Designing an antibody Fv against a DUF1353 domain-containing protein

A protein surface that mixes charged, polar and hydrophobic groups poses a chemical problem: a binder must cover the hydrophobic parts while replacing the hydrogen bonds that the others made with water. The target here, a DUF1353 domain-containing protein from Rhodobacterales, presented such a site, built mostly from strands and loops.

Target sequence: MALDTSWCIKGGSRGYVTTRTVTWHLMWKTSPFVLTIPPGREFESSVPRVLQWIWSPDDPYYLKAALIHDTLLENGSRAFEADAQWRAAALSDHAPPLRTTIAFVAMWARRLGQSALGL

Starting Fv: VH: QVQLQESGAGLVKPSETLSLTCGVAGGSISKYYWSWIRQPPGKGLEWIGEIYSSGSTDYNPSLKSRVTISVDTSKSQFSLKLSSVTAADTAVYYCAREDVNMEYRGGFDYWGQGTLVTVSS VL: DIQMTQSPSILSASVGDRVTITCRASQSIYKVLAWYQQKPGKAPTLVIYDASTLHSGVPSRFSGTESGTEFTLTISSLQPDDFATYYCQQLFSDHLTFGQGTKLEIK

Folding the sequences together gives this model.
């Protein structure tokens, strides 16, 4: 199955905007808890500078992950839940599993480190 | 060079199902959206629906209850079925490829030649 | 649904004229708009995508611009081959819609 990047374009004030409805089932593949993001949703794909050696903000494998992560945080979801959904969304787009897992672990380790230092 | 060709019956009786196939030659069917568009004689263009190579579809809401679009990637084909047709469904039917990427949605860059389907008793 | 309203419906012009066709979207579609040319008995052909980018092989006399929800197609010096019907199309949403068309006729 090929990567589908047709659901968004570069544009808007935050870097990207959706051009198709994105539907994401939370927690498991067919769960009744569905995140539905209509066309016109502006979002950003940002990667902390220290993590950019793992993946790029513009890497198409991680754009849907960025959208879902951004949306969950704006909706008040806990950071750990958003991170887990980030990983699941990236894997659903066939992101390299090892790189994606390293990125996920690095995100979590960075958060813990920042929390310990009061950053 | 990509070429699209519509095929199917040119005459369909009222209340029956219109069925068309678009063959795709000279390029991959994967990684693109494929659309059906129709044009009643002397009138404008109406988008019917689209399908991605994964089978994901979106349809014109005014036709959604009667439309099915499918894709067979092994045959490089996609198809249209429109049920319960009336004289209002008489039109030239086109298949088209949608050019998309992260930076723009590129419109329909390749079209079939079109096939007239007449709904008549 | 995003409605695309094209004007004028019919435009009469002479070879060498500068012509402008307008398309207005019922809501923001950013720059996600295409223009097509269709000659009688033929399939449409893509002229402009992304509001202002010329499709490969399209003469430079064609141009597109956008301002808010208003989009224009301009032909700077009309040629005999340019007499056709023109359609705009939004591709911003799940439901793609065309304008009703503008017939460009010889005066």
């Amino acid at each position: 199955m090929a990567l589908d990047t047709s659901w968004c374009i570069k544009g808007g004030s935050r870097g990207y905007v959706t051009t198709r409805t994105v539907t994401w089932h939370l927690m498991w593949k067919t769960s009744p808890f569905v995140l539905t993001i209509p066309p016109g949703r502006e979002f950003e794909s940002s990667v902390p500078r220290v993590l950019q050696w793992i993946w790029s903000p513009d890497d198409p494998y991680y754009l849907k992950a960025a959208l879902i992560h951004d949306t969950l945080l704006e909706n008040g979801s806990r950071a750990f839940e958003a991170d887990a959904q980030w990983r699941a969304a990236a894997l659903s787009d066939h992101a390299p599993p090892l790189r994606t897992t390293i990125a996920f672990v690095a995100m979590w380790a960075r958060r813990l480190g920042q929390s310990a230092l009061g950053l | 060079q990509v070429q699209l060709q519509e095929s199917g019956a040119g005459l369909v009786k009222p209340s029956e199902t219109l069925s068309l196939t678009c063959g795709v030659a000279g390029g991959s069917i994967s990684k693109y959206y494929w659309s059906w568009i129709r044009q009643p004689p002397g009138k404008g263009l109406e988008w019917i629906g689209e399908i991605y190579s994964s089978g994901s579809t979106d349809y014109n809401p005014s036709l959604k209850s009667r439309v099915t679009i499918s894709v067979d990637t092994s045959k490089s084909q996609f198809s249209l079925k429109l049920s319960s047709v009336t004289a209002a469904d008489t039109a030239v039917y086109y298949c088209a490829r949608e050019d998309v990427n992260m930076e723009y949605r590129g419109g329909f860059d390749y079209w079939g030649q079109g096939t007239l389907v007449t709904v008549s008793s | 649904d995003i409605q695309m309203t094209q004007s004028p419906s019919i435009l009469s012009a002479s070879v060498g004229d500068r012509v402008t066709i307008t398309c207005r979207a019922s809501q923001s579609i950013y720059k996600v708009l295409a223009w097509y040319q269709q000659k009688p008995g033929k399939a449409p052909t893509l002229v402009i995508y992304d509001a202002s980018t010329l499709h490969s092989g399209v003469p430079s006399r064609f141009s597109g611009t956008e301002s808010g929800t208003e989009f224009t197609l301009t032909i700077s010096s009309l040629q005999p081959d340019d007499f056709a019907t023109y359609y705009c199309q939004q591709l911003f949403s799940d439901h793609l819609t065309f304008g009703q068309g503008t017939k460009l006729e010889i005066k």

The prefixes H: and L: mark the binder's heavy and light chains, each numbered sequentially, and target residues carry no prefix. Every structure and change in binding came from prediction, not measurement. Each design was made from, and compared with, the best so far, called the reference.

Design 1. With L:Asp94 mutated to His in CDR-L3, the Fv was predicted to be a looser partner. The mutation replaced a negative charge with a largely neutral ring. Neither this design nor the start could be placed reliably on the target, so contacts offered no explanation.

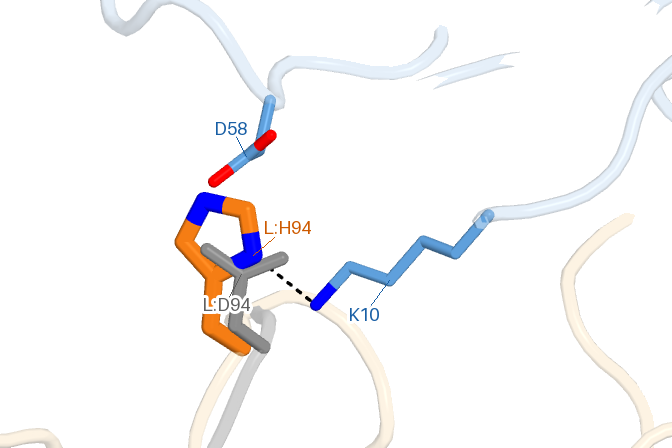
L:Asp94 to His near Lys10 and Asp58, with the old binder laid onto the new pose, the old side chain gray, the new one orange and target residues blue. In every panel, a dashed line is a polar contact in that particular model; only those that persist from model to model count as bonds in the text.

Design 2. H:Arg105 to Asn, in CDR-H3, amounted to a loss for predicted binding. A long cation became a short, neutral amide, but the binding geometry stayed uncertain and the cause unknown.

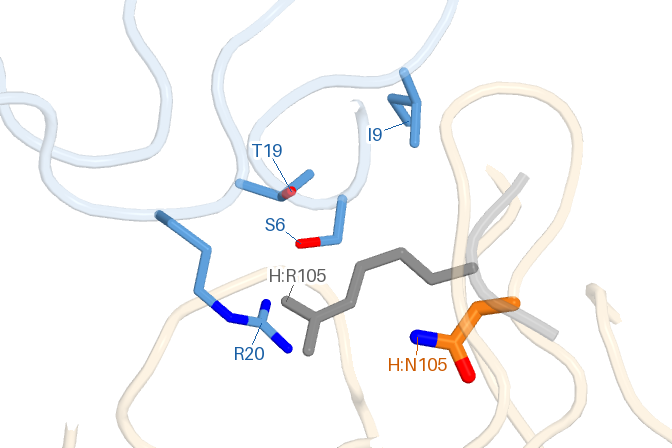
H:Arg105 to Asn, with Ser6, Ile9, Thr19 and Arg20.

Design 3. For H:Val100 to Pro, also in CDR-H3, the prediction was weaker binding. Proline restricts the backbone and removes its amide hydrogen, although no dependable model showed whether either mattered.

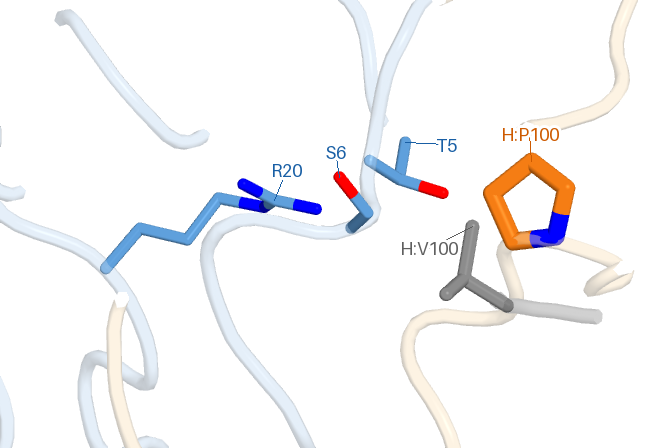
H:Val100 to Pro, with Thr5, Ser6 and Arg20.

Design 4. When H:Glu98 to Trp plus H:Glu103 to Ile was set against the reference, predicted binding favored the reference. Both CDR-H3 acids became hydrophobic at once, and the complex remained ill-defined, so neither could be blamed alone. The start remained the reference.

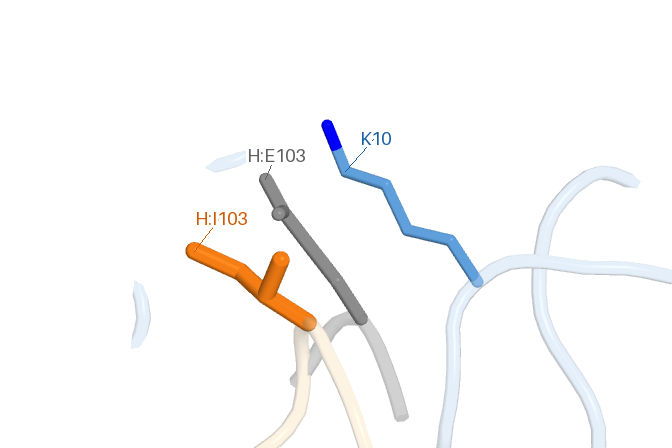
H:Glu103 to Ile, with Lys10.

Design 5. With H:Val100 mutated to Ala, the Fv was predicted to be a far tighter partner. A well-defined complex emerged, in which the alanine only grazed Ser6. Since valine and proline both fared worse, a small, unbranched residue probably let CDR-H3 settle against the target. This design became the reference.

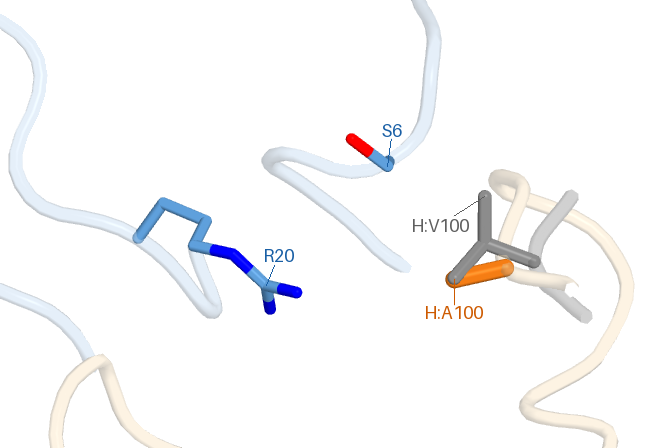
H:Val100 to Ala, with Ser6 and Arg20.

Design 6. H:Arg105 to Tyr amounted to a large loss for predicted binding. Arginine had hydrogen-bonded to Thr19 and the backbone of Ser6 and Cys8, while lying against Ile9 and Thr19. With tyrosine the Fv had no reliable placement, perhaps because the bulky, rigid ring could not fit among those partners.

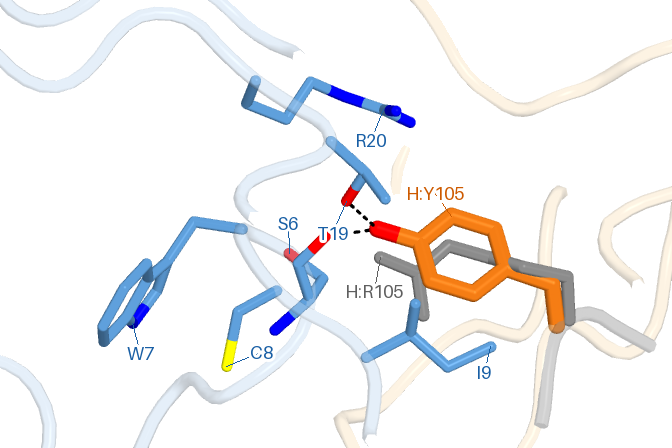
H:Arg105 to Tyr, with Ser6, Cys8, Ile9, Thr19 and Arg20.

Design 7. For H:Asp58 to Tyr with H:Tyr104 to Glu, the prediction was essentially unchanged binding. In CDR-H2, aspartate had only brushed Arg20, whereas tyrosine rested against it and hydrogen-bonded to the Thr21 backbone. The backbones of L:Leu91 and L:Ser93 also gained hydrogen bonds to Arg20. Position H:104, in CDR-H3, made no lasting contact in either form. The added contacts brought no net benefit, and neither mutation was kept.

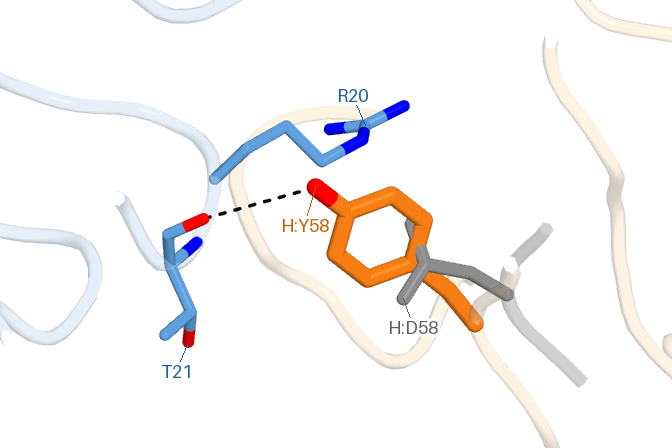
H:Asp58 to Tyr, with Arg20 and Thr21.

Design 8. When H:Arg105 to His was set against the reference, predicted binding favored the variant. Histidine kept the hydrogen bonds to Thr19 and the Ser6 backbone and nestled against Ser6, Ile9 and Thr19, while H:Ala100 also packed against Ser6. The bond to Cys8 disappeared, as did the contacts of H:Tyr33 with Ser6 and H:Met102 with Cys8. Relief of the repulsion between H:Arg105 and Arg20, with the local fit preserved, plausibly outweighed those losses. This design became the reference.

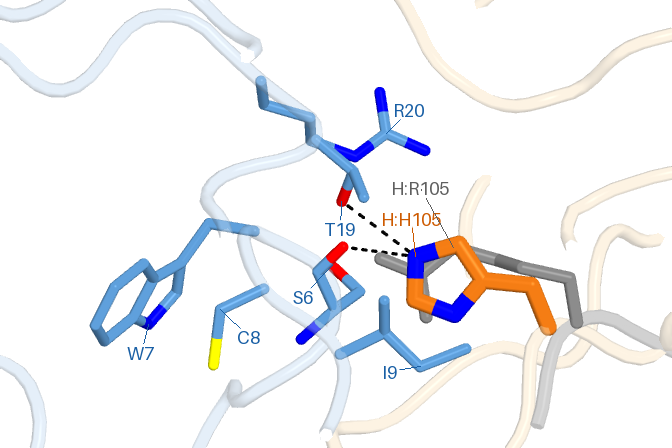
H:Arg105 to His, with Ser6, Cys8, Ile9, Thr19 and Arg20.

Design 9. With L:Val32 mutated to Asn in CDR-L1, the Fv was predicted to be a far looser partner. Valine had made hydrophobic contact with Ile9. A polar amide presumably suited that surface poorly, and the complex lost its defined arrangement.

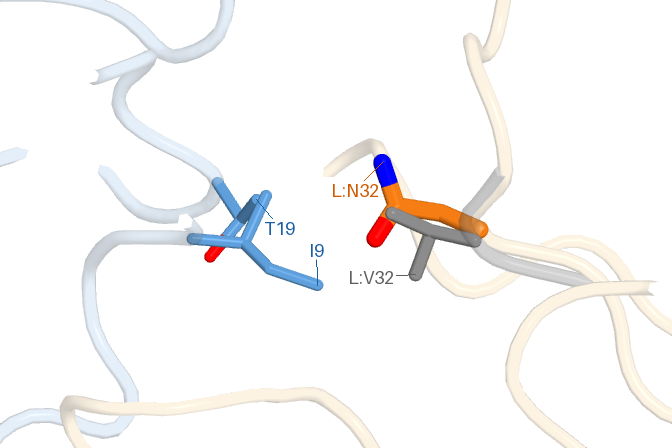
L:Val32 to Asn, with Ile9 and Thr19, the variant laid onto the earlier design's pose.

Design 10. H:Asn101 to Leu, in CDR-H3, amounted to a large loss for predicted binding. Asparagine had merely skimmed Thr5, Ser6, Cys8 and Ile9, yet leucine left no trustworthy complex. Such light contacts did not explain the result, and an effect on loop shape was one possibility.

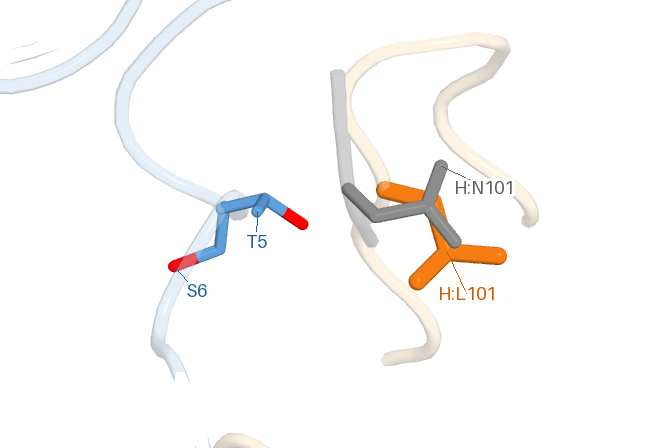
H:Asn101 to Leu, with Thr5 and Ser6.

Design 11. For H:His105 to Met with L:Lys31 to Ser, the prediction was much weaker binding, with an uncertain geometry. Methionine lacked histidine's hydrogen-bonding nitrogens, and serine lacked the long chain that the CDR-L1 lysine had laid against Ile9. Either mutation, or both, could have been responsible.

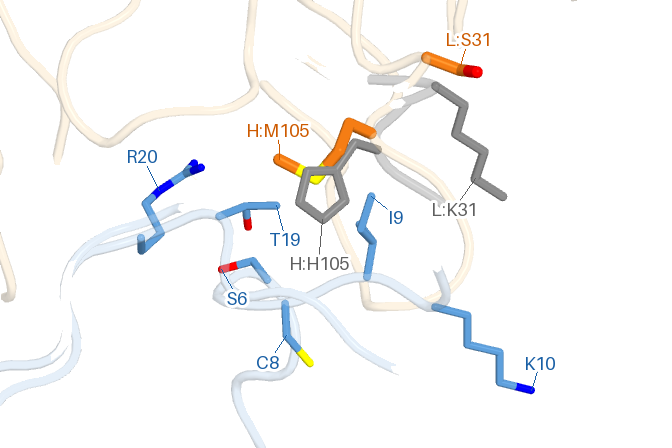
H:His105 to Met and L:Lys31 to Ser, with Ser6, Ile9, Lys10 and Thr19.

Design 12. When H:His105 to Val was set against the reference, predicted binding strongly favored the reference. Valine scarcely reached Ile9 and lost the hydrogen bonds to Ser6 and Thr19. H:Met102 gained contact with Cys8 but left Leu63, while H:Lys31 parted from Ala2 and L:Val32 from Ile9. A short, nonpolar side chain apparently could not hold this region together.

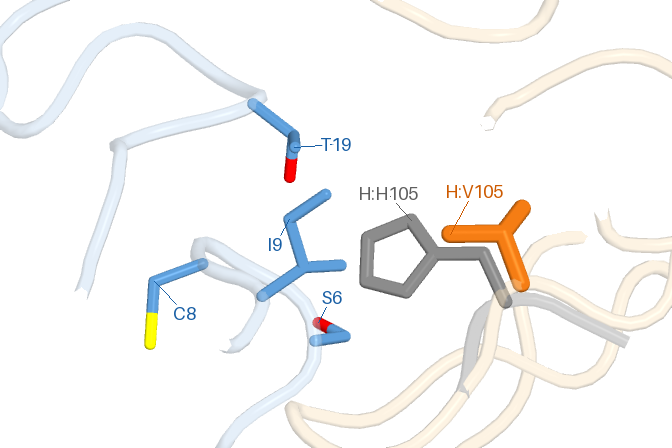
H:His105 to Val, with Ser6, Cys8, Ile9 and Thr19.

Design 13. With H:Tyr52 mutated to Arg and L:Ser93 to Arg, the Fv was predicted to be a far looser partner. In CDR-H2, a salt bridge to Asp4 replaced tyrosine's packing there. In CDR-L3, arginine leaned on Pro39, where serine had only brushed Thr19 and Pro39, but L:Asp94 lost its packing against Thr21. The cost of accommodating these long cations may have exceeded the value of their contacts.

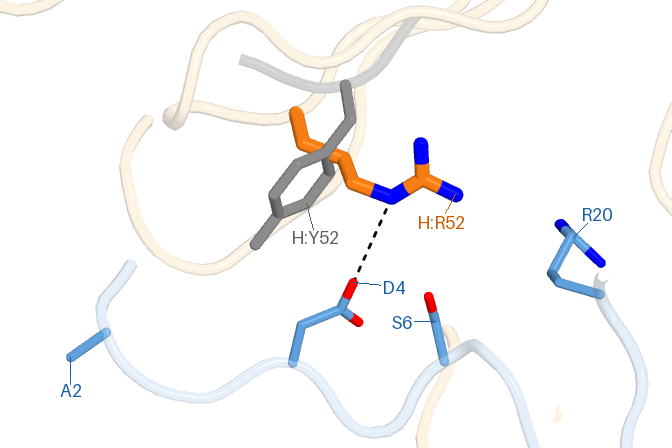
H:Tyr52 to Arg, with Ala2, Asp4, Ser6 and Arg20.

Design 14. L:Asp50 to Trp, in CDR-L2, amounted to a large loss for predicted binding. Aspartate had been in marginal contact with Ile9, and with tryptophan the Fv found no convincing position. The large indole may have crowded the interface, or the lost charge may have mattered.

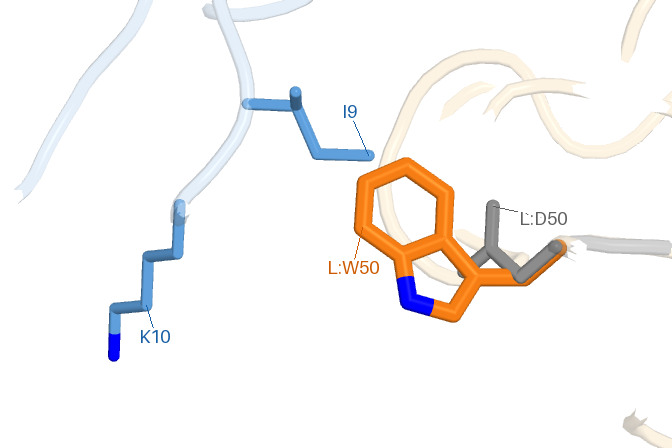
L:Asp50 to Trp, with Ile9 and Lys10, the variant laid onto the earlier design's pose.

Design 15. For H:Tyr52 to Lys with L:Phe92 to Leu, the prediction was improved binding. Lysine gave up tyrosine's contact with Asp4 and only grazed Arg20. In CDR-L3, leucine covered Thr19 and Pro39, where phenylalanine had covered Val17, Thr19 and Gly40. H:Tyr33 shifted its packing from Arg20 to Asp4, H:Ser53 hydrogen-bonded to Asp4, and the H:Ala100 backbone bonded to Ser6. Packing was lost between H:Lys31 and Ala2 and between H:His105 and Ser6. The gain may have come from this resettling, but neither mutation was tested alone. Both were kept.

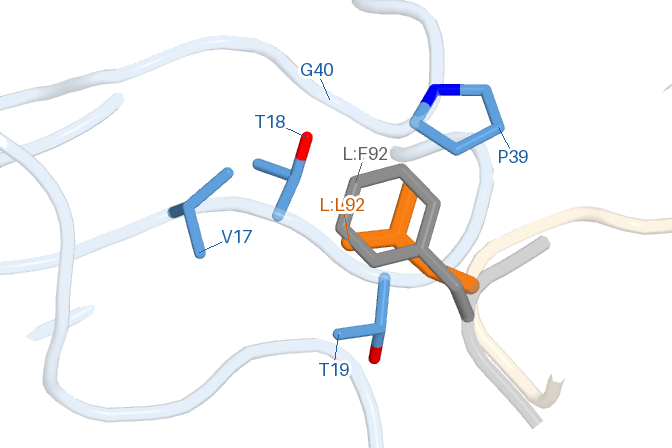
L:Phe92 to Leu, with Val17, Thr19, Pro39 and Gly40.

Design 15 was the best overall and was predicted to bind far better than the start, through a well-defined interface. It carried H:Tyr52 to Lys, H:Val100 to Ala, H:Arg105 to His and L:Phe92 to Leu.

Final Fv: VH: QVQLQESGAGLVKPSETLSLTCGVAGGSISKYYWSWIRQPPGKGLEWIGEIKSSGSTDYNPSLKSRVTISVDTSKSQFSLKLSSVTAADTAVYYCAREDANMEYHGGFDYWGQGTLVTVSS VL: DIQMTQSPSILSASVGDRVTITCRASQSIYKVLAWYQQKPGKAPTLVIYDASTLHSGVPSRFSGTESGTEFTLTISSLQPDDFATYYCQQLLSDHLTFGQGTKLEIK

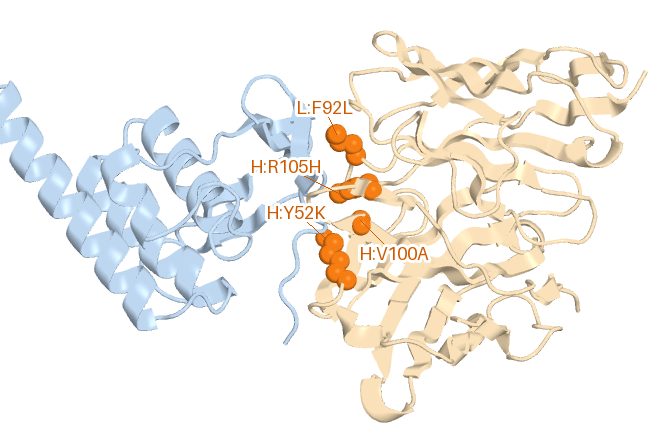
The final complex, with the target pale blue, the binder pale orange and side chains that differ from the start as orange spheres.

The predictions favored, above all, a closely fitting CDR-H3. That meant a small residue at H:100 beside Ser6, asparagine over leucine at H:101, and a compact, hydrogen-bonding ring at H:105, where histidine met Ser6, Ile9 and Thr19. H:Met102 added backbone hydrogen bonds to Thr5 and Lys10 and hydrophobic contact with Pro60 and Leu63.

Around this loop, the final model paired the target's charges with complementary groups: H:Glu50 and H:Glu98 for Arg20, H:Glu103 for Lys10, H:Tyr33 and H:Ser53 for Asp4, and L:Tyr30 for Glu42. Aliphatic surface from L:Lys31 and L:Val32 covered Ile9. CDR-L3 hydrogen-bonded along Thr19, Arg20 and Thr21, and its leucine at L:92 was favored in combination with lysine at H:52.

The predictions argued against valine or proline at H:100, asparagine, tyrosine or valine at H:105, a polar amide at L:32, tryptophan at L:50, and paired arginines at H:52 and L:93. Extra contacts, even a salt bridge, did not by themselves ensure better predicted binding.